# Side-chain swaps in a minibinder for a DjlA-domain protein

The target is the co-chaperone DjlA N-terminal domain-containing protein from Myxococcia.

Target sequence: MDVANKLAVCKVVAQAILSDAEITDEERAFLDKLMERYQLDPAQRREVLRRNVGDDPAELVRGIDDPGARETTLRELARAVATDGVLAAAEEQLLARVADALGIPREKVEDLIADAVLES

Starting binder sequence: SPEELIEIEAGIRMYTAQRDALAPEFLPLRAKIKRHRAGLGDVSEEDEASYGAMLQELAWYGAQISKLERRRAQ

Computed backbone of the complex, before any changes:
């Protein structure tokens, strides 16, 4: 994936993790490891961690056109949602909105959540 | 501390055992749900409730194992 897609993945994951009033240590560690895996520099990490409550998740992923990158985005988001071991309805609804924006069928969302849970 | 490590390892063993005991029941049910979504067969409300509850339990066990593994690595 190019850098723009890596930033978009990290931003939508950050939106999911930070959308509740409080981030857990496990959720923050997941995001930190993702940014490290993508080799984001300090300025890029600050951009990801900037809280923009009004950001539309669909807009964060709109520029991702490669089918492989689209699936990776949704898979990483499902992994982030599963991190604290509580599958909240709000997070599943966020996944569904992102899947719609990526043109991925909503039934794939639950399958990716199950995959994320089974790989842990 | 050596005592903390023993407790961490015991917790990992316990949650792993709980996950492993549940997974054989979960996987056939997941397959049934997936066949239904492909138009092959029916699922009951009980099946859907069981699937959701088991998925939530597995998510919890996995998260506890991951938390303990992070502590072990410190």
């Amino acid at each position: 994936m190019d850098v723009a897609n890596k930033l978009a993945v990290c931003k939508v994951v950050a939106q999911a993790i930070l959308s509740d009033a409080e981030i857990t240590d496990e959720e923050r560690a997941f995001l930190d490891k993702l940014m490290e895996r993508y080799q984001l520099d300090p300025a890029q990490r600050r951009e990801v961690l900037r809280r923009n409550v009004g950001d539309d998740p669909a807009e964060l992923v709109r520029g991702i056109d490669d089918p492989g990158a689209r699936e990776t985005t949704l898979r990483e988001l499902a992994r982030a949602v599963a991190t604290d071991g509580v599958l909240a309805a709000a997070e599943e609804q966020l996944l569904a909105r992102v899947a719609d924006a990526l043109g991925i069928p909503r039934e794939k969302v639950e399958d990716l959540i199950a995959d994320a849970v089974l790989e842990s | 501390s050596p005592e903390e490590l023993i407790e961490i390892e015991a917790g990992i063993r316990m949650y792993t055992a709980q996950r492993d005991a549940l997974a054989p029941e979960f996987l056939p049910l997941r397959a049934k749900i997936k066949r239904h979504r492909a138009g092959l067969g029916d699922v009951s409300e009980e099946d859907e409730a069981s699937y959701g509850a088991m998925l939530q339990e597995l998510a919890w066990y996995g998260a506890q194992i991951s938390k303990l593994e992070r502590r072990r690595a410190q």

All structures and changes in binding described here come from a computer model, not from laboratory measurements.

## 1. L40→R

What happens when L40, in a loop of the starting binder, becomes arginine?

The candidate ranks better and becomes the parent, the design on which further swaps are made and against which they are judged. Neither leucine nor arginine has a steady contact with the target here, so contacts do not explain the gain. A charged side chain may simply suit this loop better than a hydrophobic one.

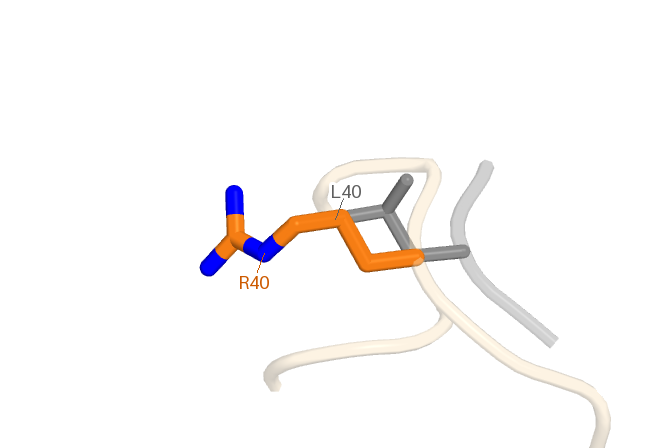
The binder's L40→R swap, with no target residue near enough to draw; close-ups show the old side chain in gray, the new one in orange and any target residues in blue. Only one of the repeated predictions is pictured each time, with dashes for its possible hydrogen bonds; only those that persist from model to model count as bonds in the text.

## 2. Y51→W

How does the binder respond to Y51→W in its second helix?

Predicted affinity falls sharply, and tyrosine stays. In the parent, Y51 rests against the target's E110. Tryptophan lies against the target's A114 instead, while binder L58 gains contact with target V117. The larger ring probably cannot sit where tyrosine does, and it lacks the hydroxyl that can pair with a glutamate.

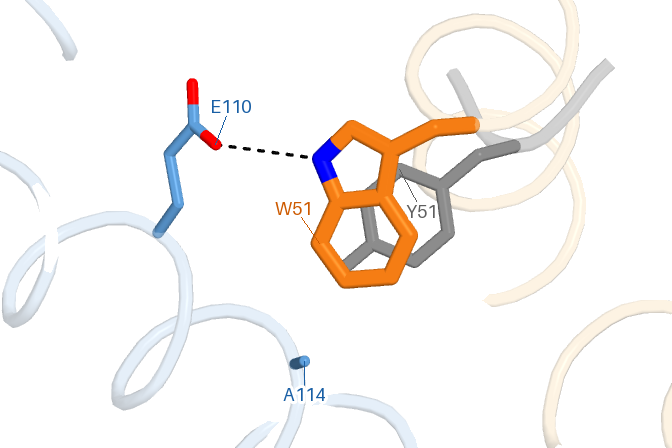
Y51→W in the binder, shown with target E110 and A114.

## 3. R70→V

What does R70→V, near the end of the binder's second helix, do to the ranking?

It ranks worse, so R70 is kept. Arginine reaches the target's D25 and E26, whereas valine meets only E26. Elsewhere, binder Y51 gains a hydrogen bond to target E110 and binder L58 meets target V117, but binder R30 and W60 lose touch with target L118 and V86, respectively. A long, positive side chain plausibly suits this acidic patch better than a short, nonpolar one.

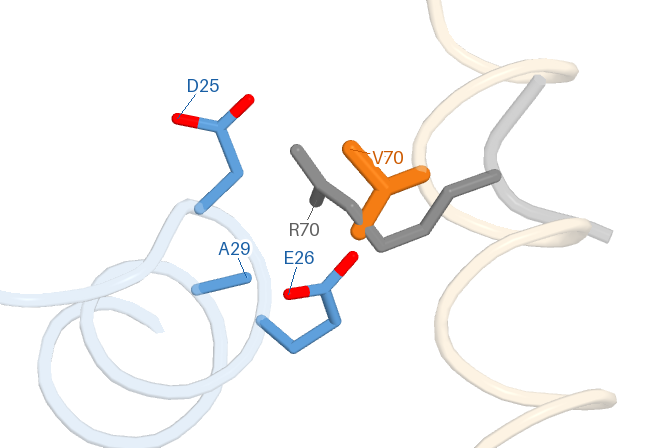
R70→V in the binder, shown with target D25, E26 and A29.

## 4. W60→A

How does W60→A, in the binder's second helix, compare with the parent?

Predicted affinity is essentially unchanged, and the swap is not adopted. Tryptophan leans on V86 in a target loop, while alanine only grazes the neighboring G85. Losing so large a ring with so little effect suggests that its contact contributes little.

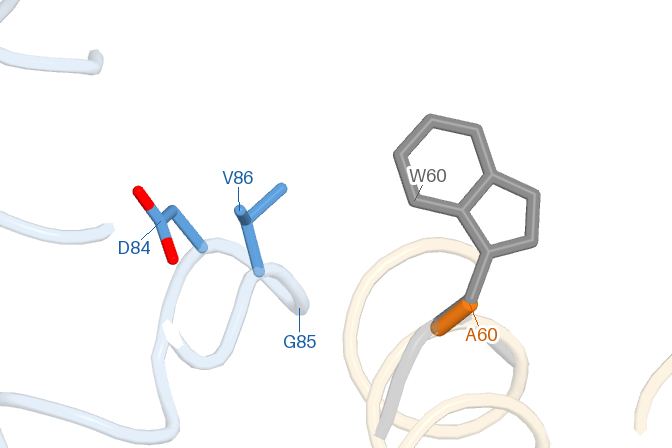
W60→A in the binder, shown with target D84, G85 and V86.

## 5. R19→F and W60→A

What follows when R19→F, in the binder's first helix, is combined with W60→A?

The modelled interface improves, and both swaps pass into the new parent. Arginine's hydrogen bond to the backbone of target S120 gives way to phenylalanine lying against target L118. A60 again trades the contact with target V86 for a brush with G85.

Because W60→A alone makes no real difference, R19→F is the likely source of the gain. Binder F26 and L27 already lie against that same leucine, so the new ring probably extends a hydrophobic cluster.

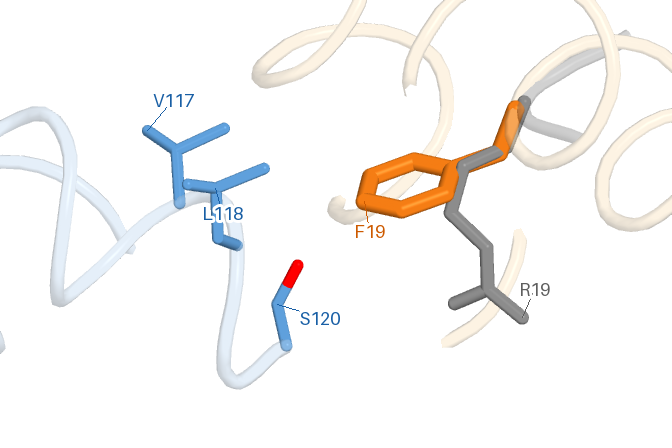
R19→F in the binder, shown with target V117, L118 and S120.

## 6. L29→V

Where does L29→V, in the binder's first helix, leave the design?

It ranks about level with the parent, which keeps L29. Neither side chain makes steady contact with the target. Exchanging one aliphatic residue for a smaller one appears to matter little at this position.

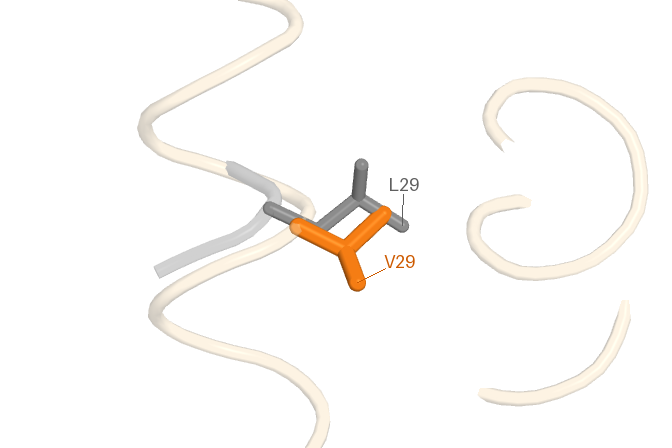
L29→V in the binder, with no target residue near enough to draw.

## 7. G62→L and A63→Q

What is the effect of changing two neighbors in the binder's second helix, G62→L and A63→Q?

The candidate ranks far worse and is dropped. Glycine only skims target S120, but leucine presses against target T83, V117 and S120. Position 63 leaves target D84, and its glutamine meets G85 and hydrogen-bonds to the backbone of A82.

The whole binder shifts. Its F19 moves from target L118 to V117, its L55 trades target L87 for I113, its A59 loses target G85, and its R37 picks up target E107. The added bulk may push the helix out of place, though neither swap can be blamed alone.

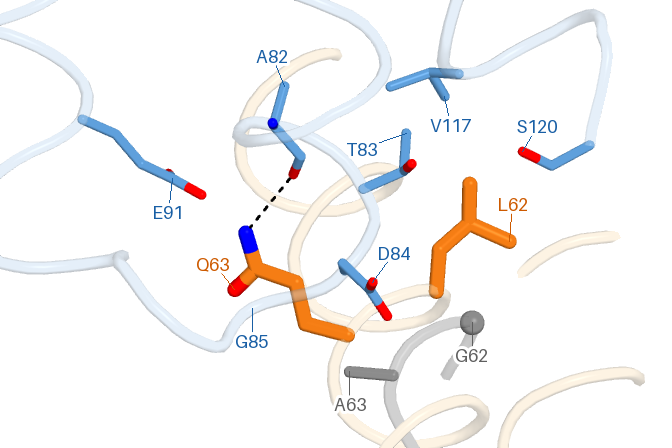
G62→L and A63→Q in the binder, shown with target A82, T83, D84, G85, E91, V117 and S120.

## 8. R37→K

How does R37→K, which keeps a positive charge in the binder's first helix, turn out?

By the model, this candidate is much less likely to bind, and R37 stays. Arginine forms a salt bridge with target E110 in the parent. With lysine, the model cannot place the binder reliably, so there are no new contacts to compare. Charge alone seems insufficient: arginine's longer reach and broad, hydrogen-bonding guanidinium group may be what counts.

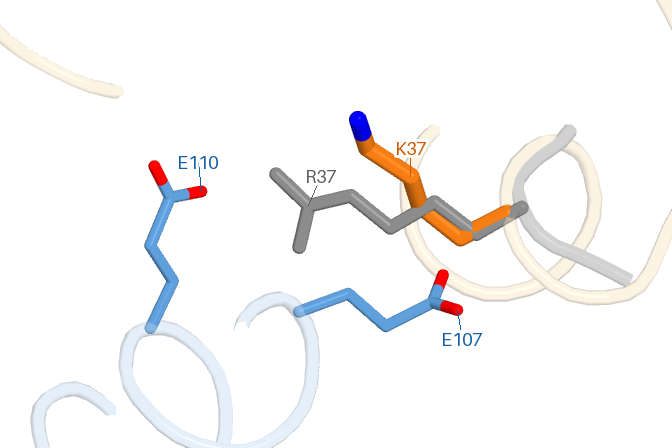
The binder's R37→K swap overlaid on the parent's pose, with target E107 and E110.

## 9. K67→E

What comes of reversing a charge in the binder's second helix with K67→E?

Predicted affinity decreases steeply, so the parent is retained. Lysine lies against the target's E26, while the glutamate variant has no dependable modelled position on the target. Repulsion is a reasonable explanation, since the swap brings a negative charge to an acidic patch that also includes target D25.

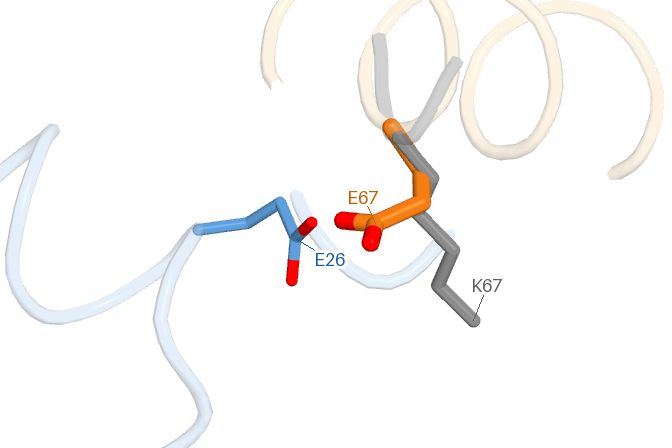
The binder's K67→E swap overlaid on the parent's pose, with target E26.

## 10. F19→M and K67→H

How does the binder fare with F19→M in its first helix and K67→H in its second?

The pair ranks far below the parent, and neither swap is kept. F19 had covered target L118 and K67 had met target E26, but the model is now unsure where the binder sits. Methionine lacks the flat aromatic face, and histidine is shorter than lysine and mostly uncharged. Either change, or both, could be responsible.

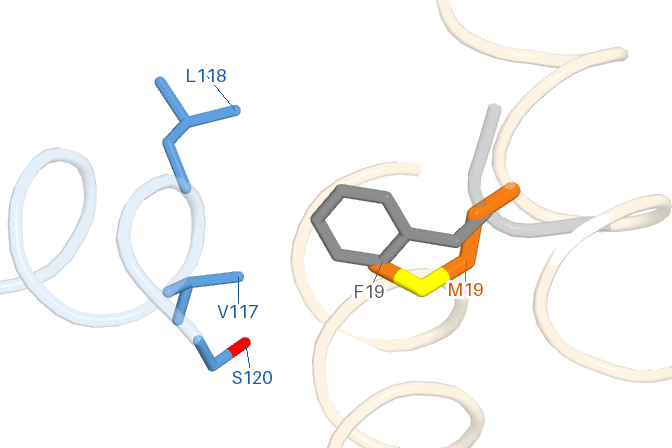
The binder's F19→M swap overlaid on the parent's pose, with target V117, L118 and S120.

## 11. L58→A and K67→Q

What results from pairing L58→A with K67→Q in the binder's second helix?

Predicted affinity is much lower, and the parent stands. L58 only brushes target V117 and L118, while K67 lies against target E26. The variant yields no trustworthy complex. Every replacement of K67 so far removes its positive charge and fares badly, which suggests that the charge matters. Here, however, the loss of leucine's hydrophobic bulk could also contribute.

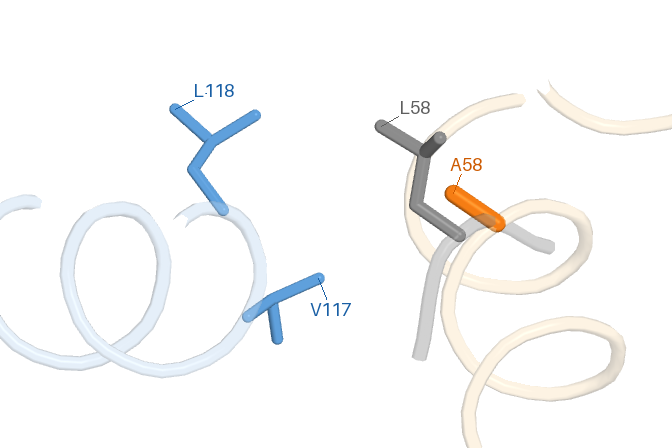
The binder's L58→A swap overlaid on the parent's pose, with target V117 and L118.

## 12. Q56→Y

What does the model make of Q56→Y in the binder's second helix?

The modelled interface deteriorates markedly, and Q56 remains. Glutamine rests on target L87. Tyrosine keeps that contact and also reaches target E92, forming a hydrogen bond with it.

Other contacts rearrange: binder F19, L55 and A59 lose target L118, L87 and G85, respectively, while binder R37, L55 and A63 gain target E107, I113 and G85. The same losses appear in candidate 7, suggesting that a new hydrogen bond cannot make up for disturbing this packing.

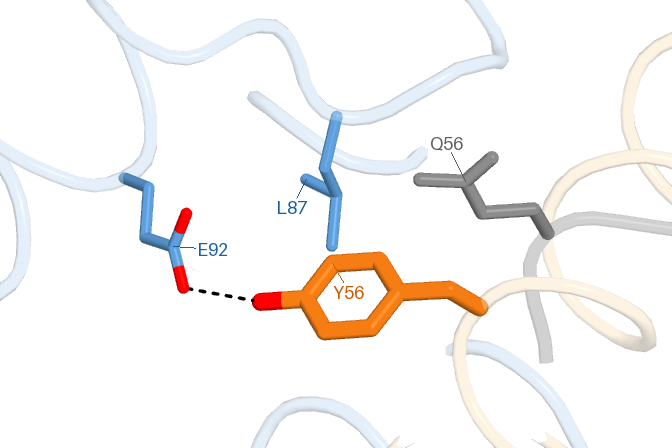
Q56→Y in the binder, shown with target L87 and E92.

## 13. F19→L and R37→Y

How do F19→L and R37→Y, both in the binder's first helix, affect the prediction?

Together they make binding far less likely, by the model, and both are discarded. The parent has F19 against target L118 and R37 in a salt bridge with target E110, whereas the variant's placement is uncertain. Tyrosine cannot form that bridge, and since even lysine fares badly there, R37→Y may be enough to explain the result. The effect of F19→L alone remains unknown.

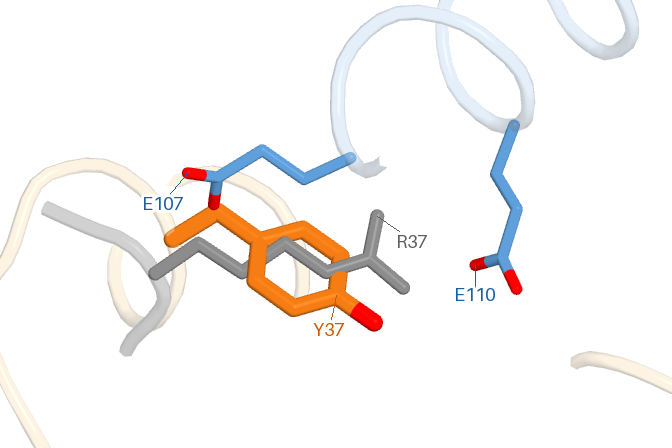
The binder's R37→Y swap overlaid on the parent's pose, with target E107 and E110.

## 14. L58→E and G62→L

What happens with L58→E and G62→L, a turn apart on the binder's second helix?

The ranking drops a long way, leaving the parent in place. L58 lightly touches target V117 and L118, and G62 lightly touches target S120. After the swaps, the model finds no convincing arrangement of the complex. Glutamate would put a charge beside hydrophobic side chains, and leucine may crowd the space that glycine leaves open. Their effects cannot be separated here.

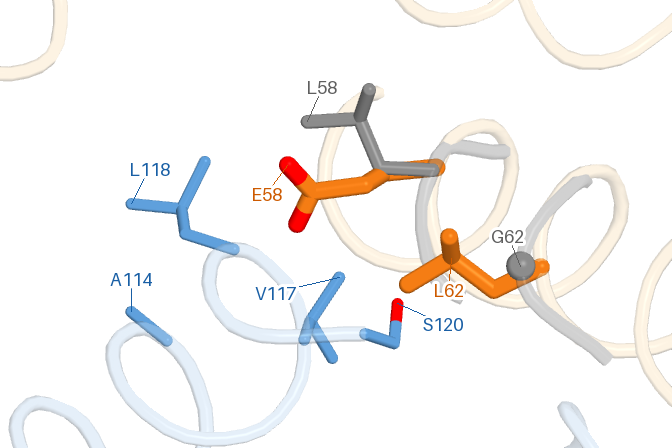
The binder's L58→E and G62→L swaps overlaid on the parent's pose, with target A114, V117, L118 and S120.

## 15. L55→I

How does L55→I, an exchange of isomers in the binder's second helix, rank?

It ranks worse, and leucine is retained. L55 nestles among target L87, A114 and V117, but isoleucine contacts target E110 instead. Binder A59 also loses target V117, although binder L58 gains it and binder R37 reaches target E107. Isoleucine branches closer to the backbone, so shape probably matters here as well as hydrophobicity.

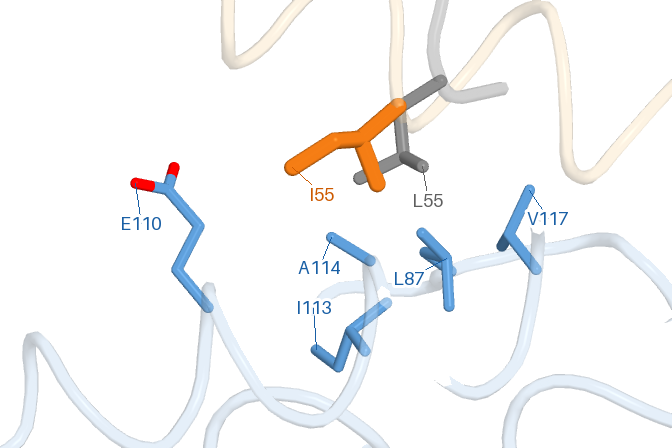
L55→I in the binder, shown with target L87, E110, I113, A114 and V117.

## 16. F26→Y

What does adding a hydroxyl through F26→Y do in the binder's first helix?

Predicted affinity decreases greatly, so F26 stays. Phenylalanine sits against target L118, while the tyrosine variant cannot be positioned with confidence. The hydroxyl may clash, or end up buried without a hydrogen-bonding partner, but there is no reliable structure to confirm either idea.

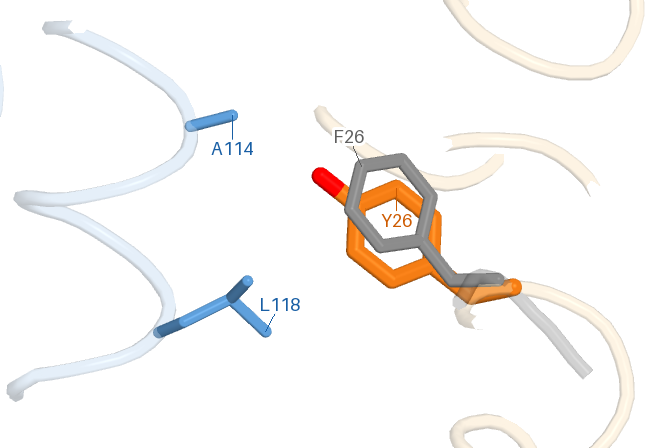
The binder's F26→Y swap overlaid on the parent's pose, with target A114 and L118.

## 17. I65→R

What is the outcome of I65→R in the binder's second helix?

Predicted affinity increases, and this candidate becomes the parent. Neither residue holds a steady contact with the target, so the contacts offer no explanation. As with L40→R, arginine replaces a hydrophobic side chain. It might suit the binder's surface better or add long-range attraction to the acidic target.

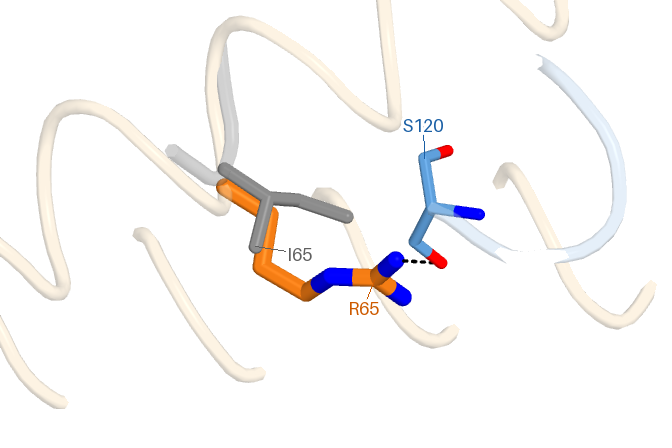
I65→R in the binder, shown with target S120.

## 18. L55→M and A59→F

How does the binder's second helix respond to L55→M together with A59→F?

The modelled interface deteriorates substantially, and the pair is not carried forward. Methionine keeps target A114 and adds I113, but gives up leucine's contacts with target L87 and V117. Phenylalanine retains alanine's contacts with target G85, L87 and V117 and spreads onto V81, A82 and V86. Binder A63 loses target D84. The ring may wedge the helix away from the target's loop, though methionine's altered fit could matter just as much.

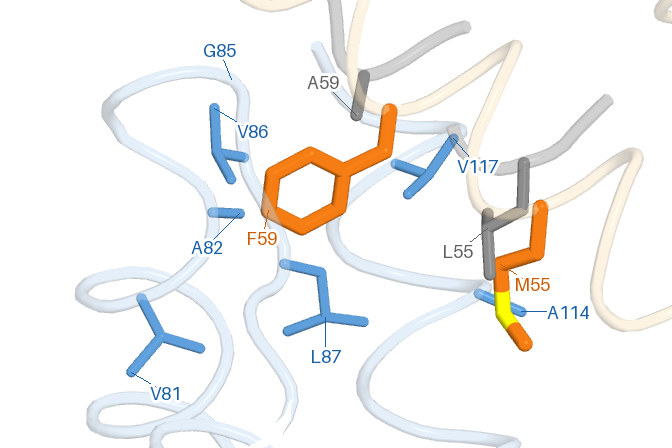
L55→M and A59→F in the binder, shown with target V81, A82, G85, V86, L87, A114 and V117.

## What the predictions favor

The best design is candidate 17, which carries R19→F, L40→R, W60→A and I65→R. It ranks far better than the starting binder, and the model is confident of its interface.

Final binder sequence: SPEELIEIEAGIRMYTAQFDALAPEFLPLRAKIKRHRAGRGDVSEEDEASYGAMLQELAAYGAQRSKLERRRAQ

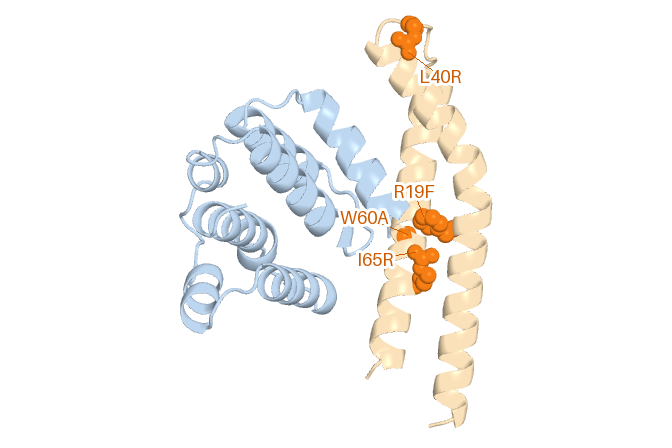
The final complex, with the target in pale blue, the binder in pale orange and the side chains that differ from the start as orange spheres.

The predictions favor a closely fitted hydrophobic center. Binder F19, F26 and L27 gather around target L118, with phenylalanine preferred to arginine at 19 and to tyrosine at 26. Binder L55 fits among target L87, A114 and V117, and Q56 hydrogen-bonds to the backbone of that same L87. Small residues at binder positions 59, 62 and 63 appear to suit the surface around the target's D84–L87 loop and V117, although they are only enlarged in paired swaps.

Around this center, the model favors long, positive side chains facing acidic ones. Binder R37 forms a salt bridge with target E110, which binder Y51 also touches, and binder K67 and R70 meet target E26. Binder R30 bridges to target D111 and D115, and binder K34 to D111, though neither is tested by a swap. Arginine is also favored at binder positions 40 and 65, without steady target contact.

The changes to avoid, by these predictions, are removing the positive charges near target E26, substituting lysine for binder R37, reshaping binder L55, and enlarging binder residues 26, 51 or 56. Extra contacts are a poor guide when they displace the existing fit.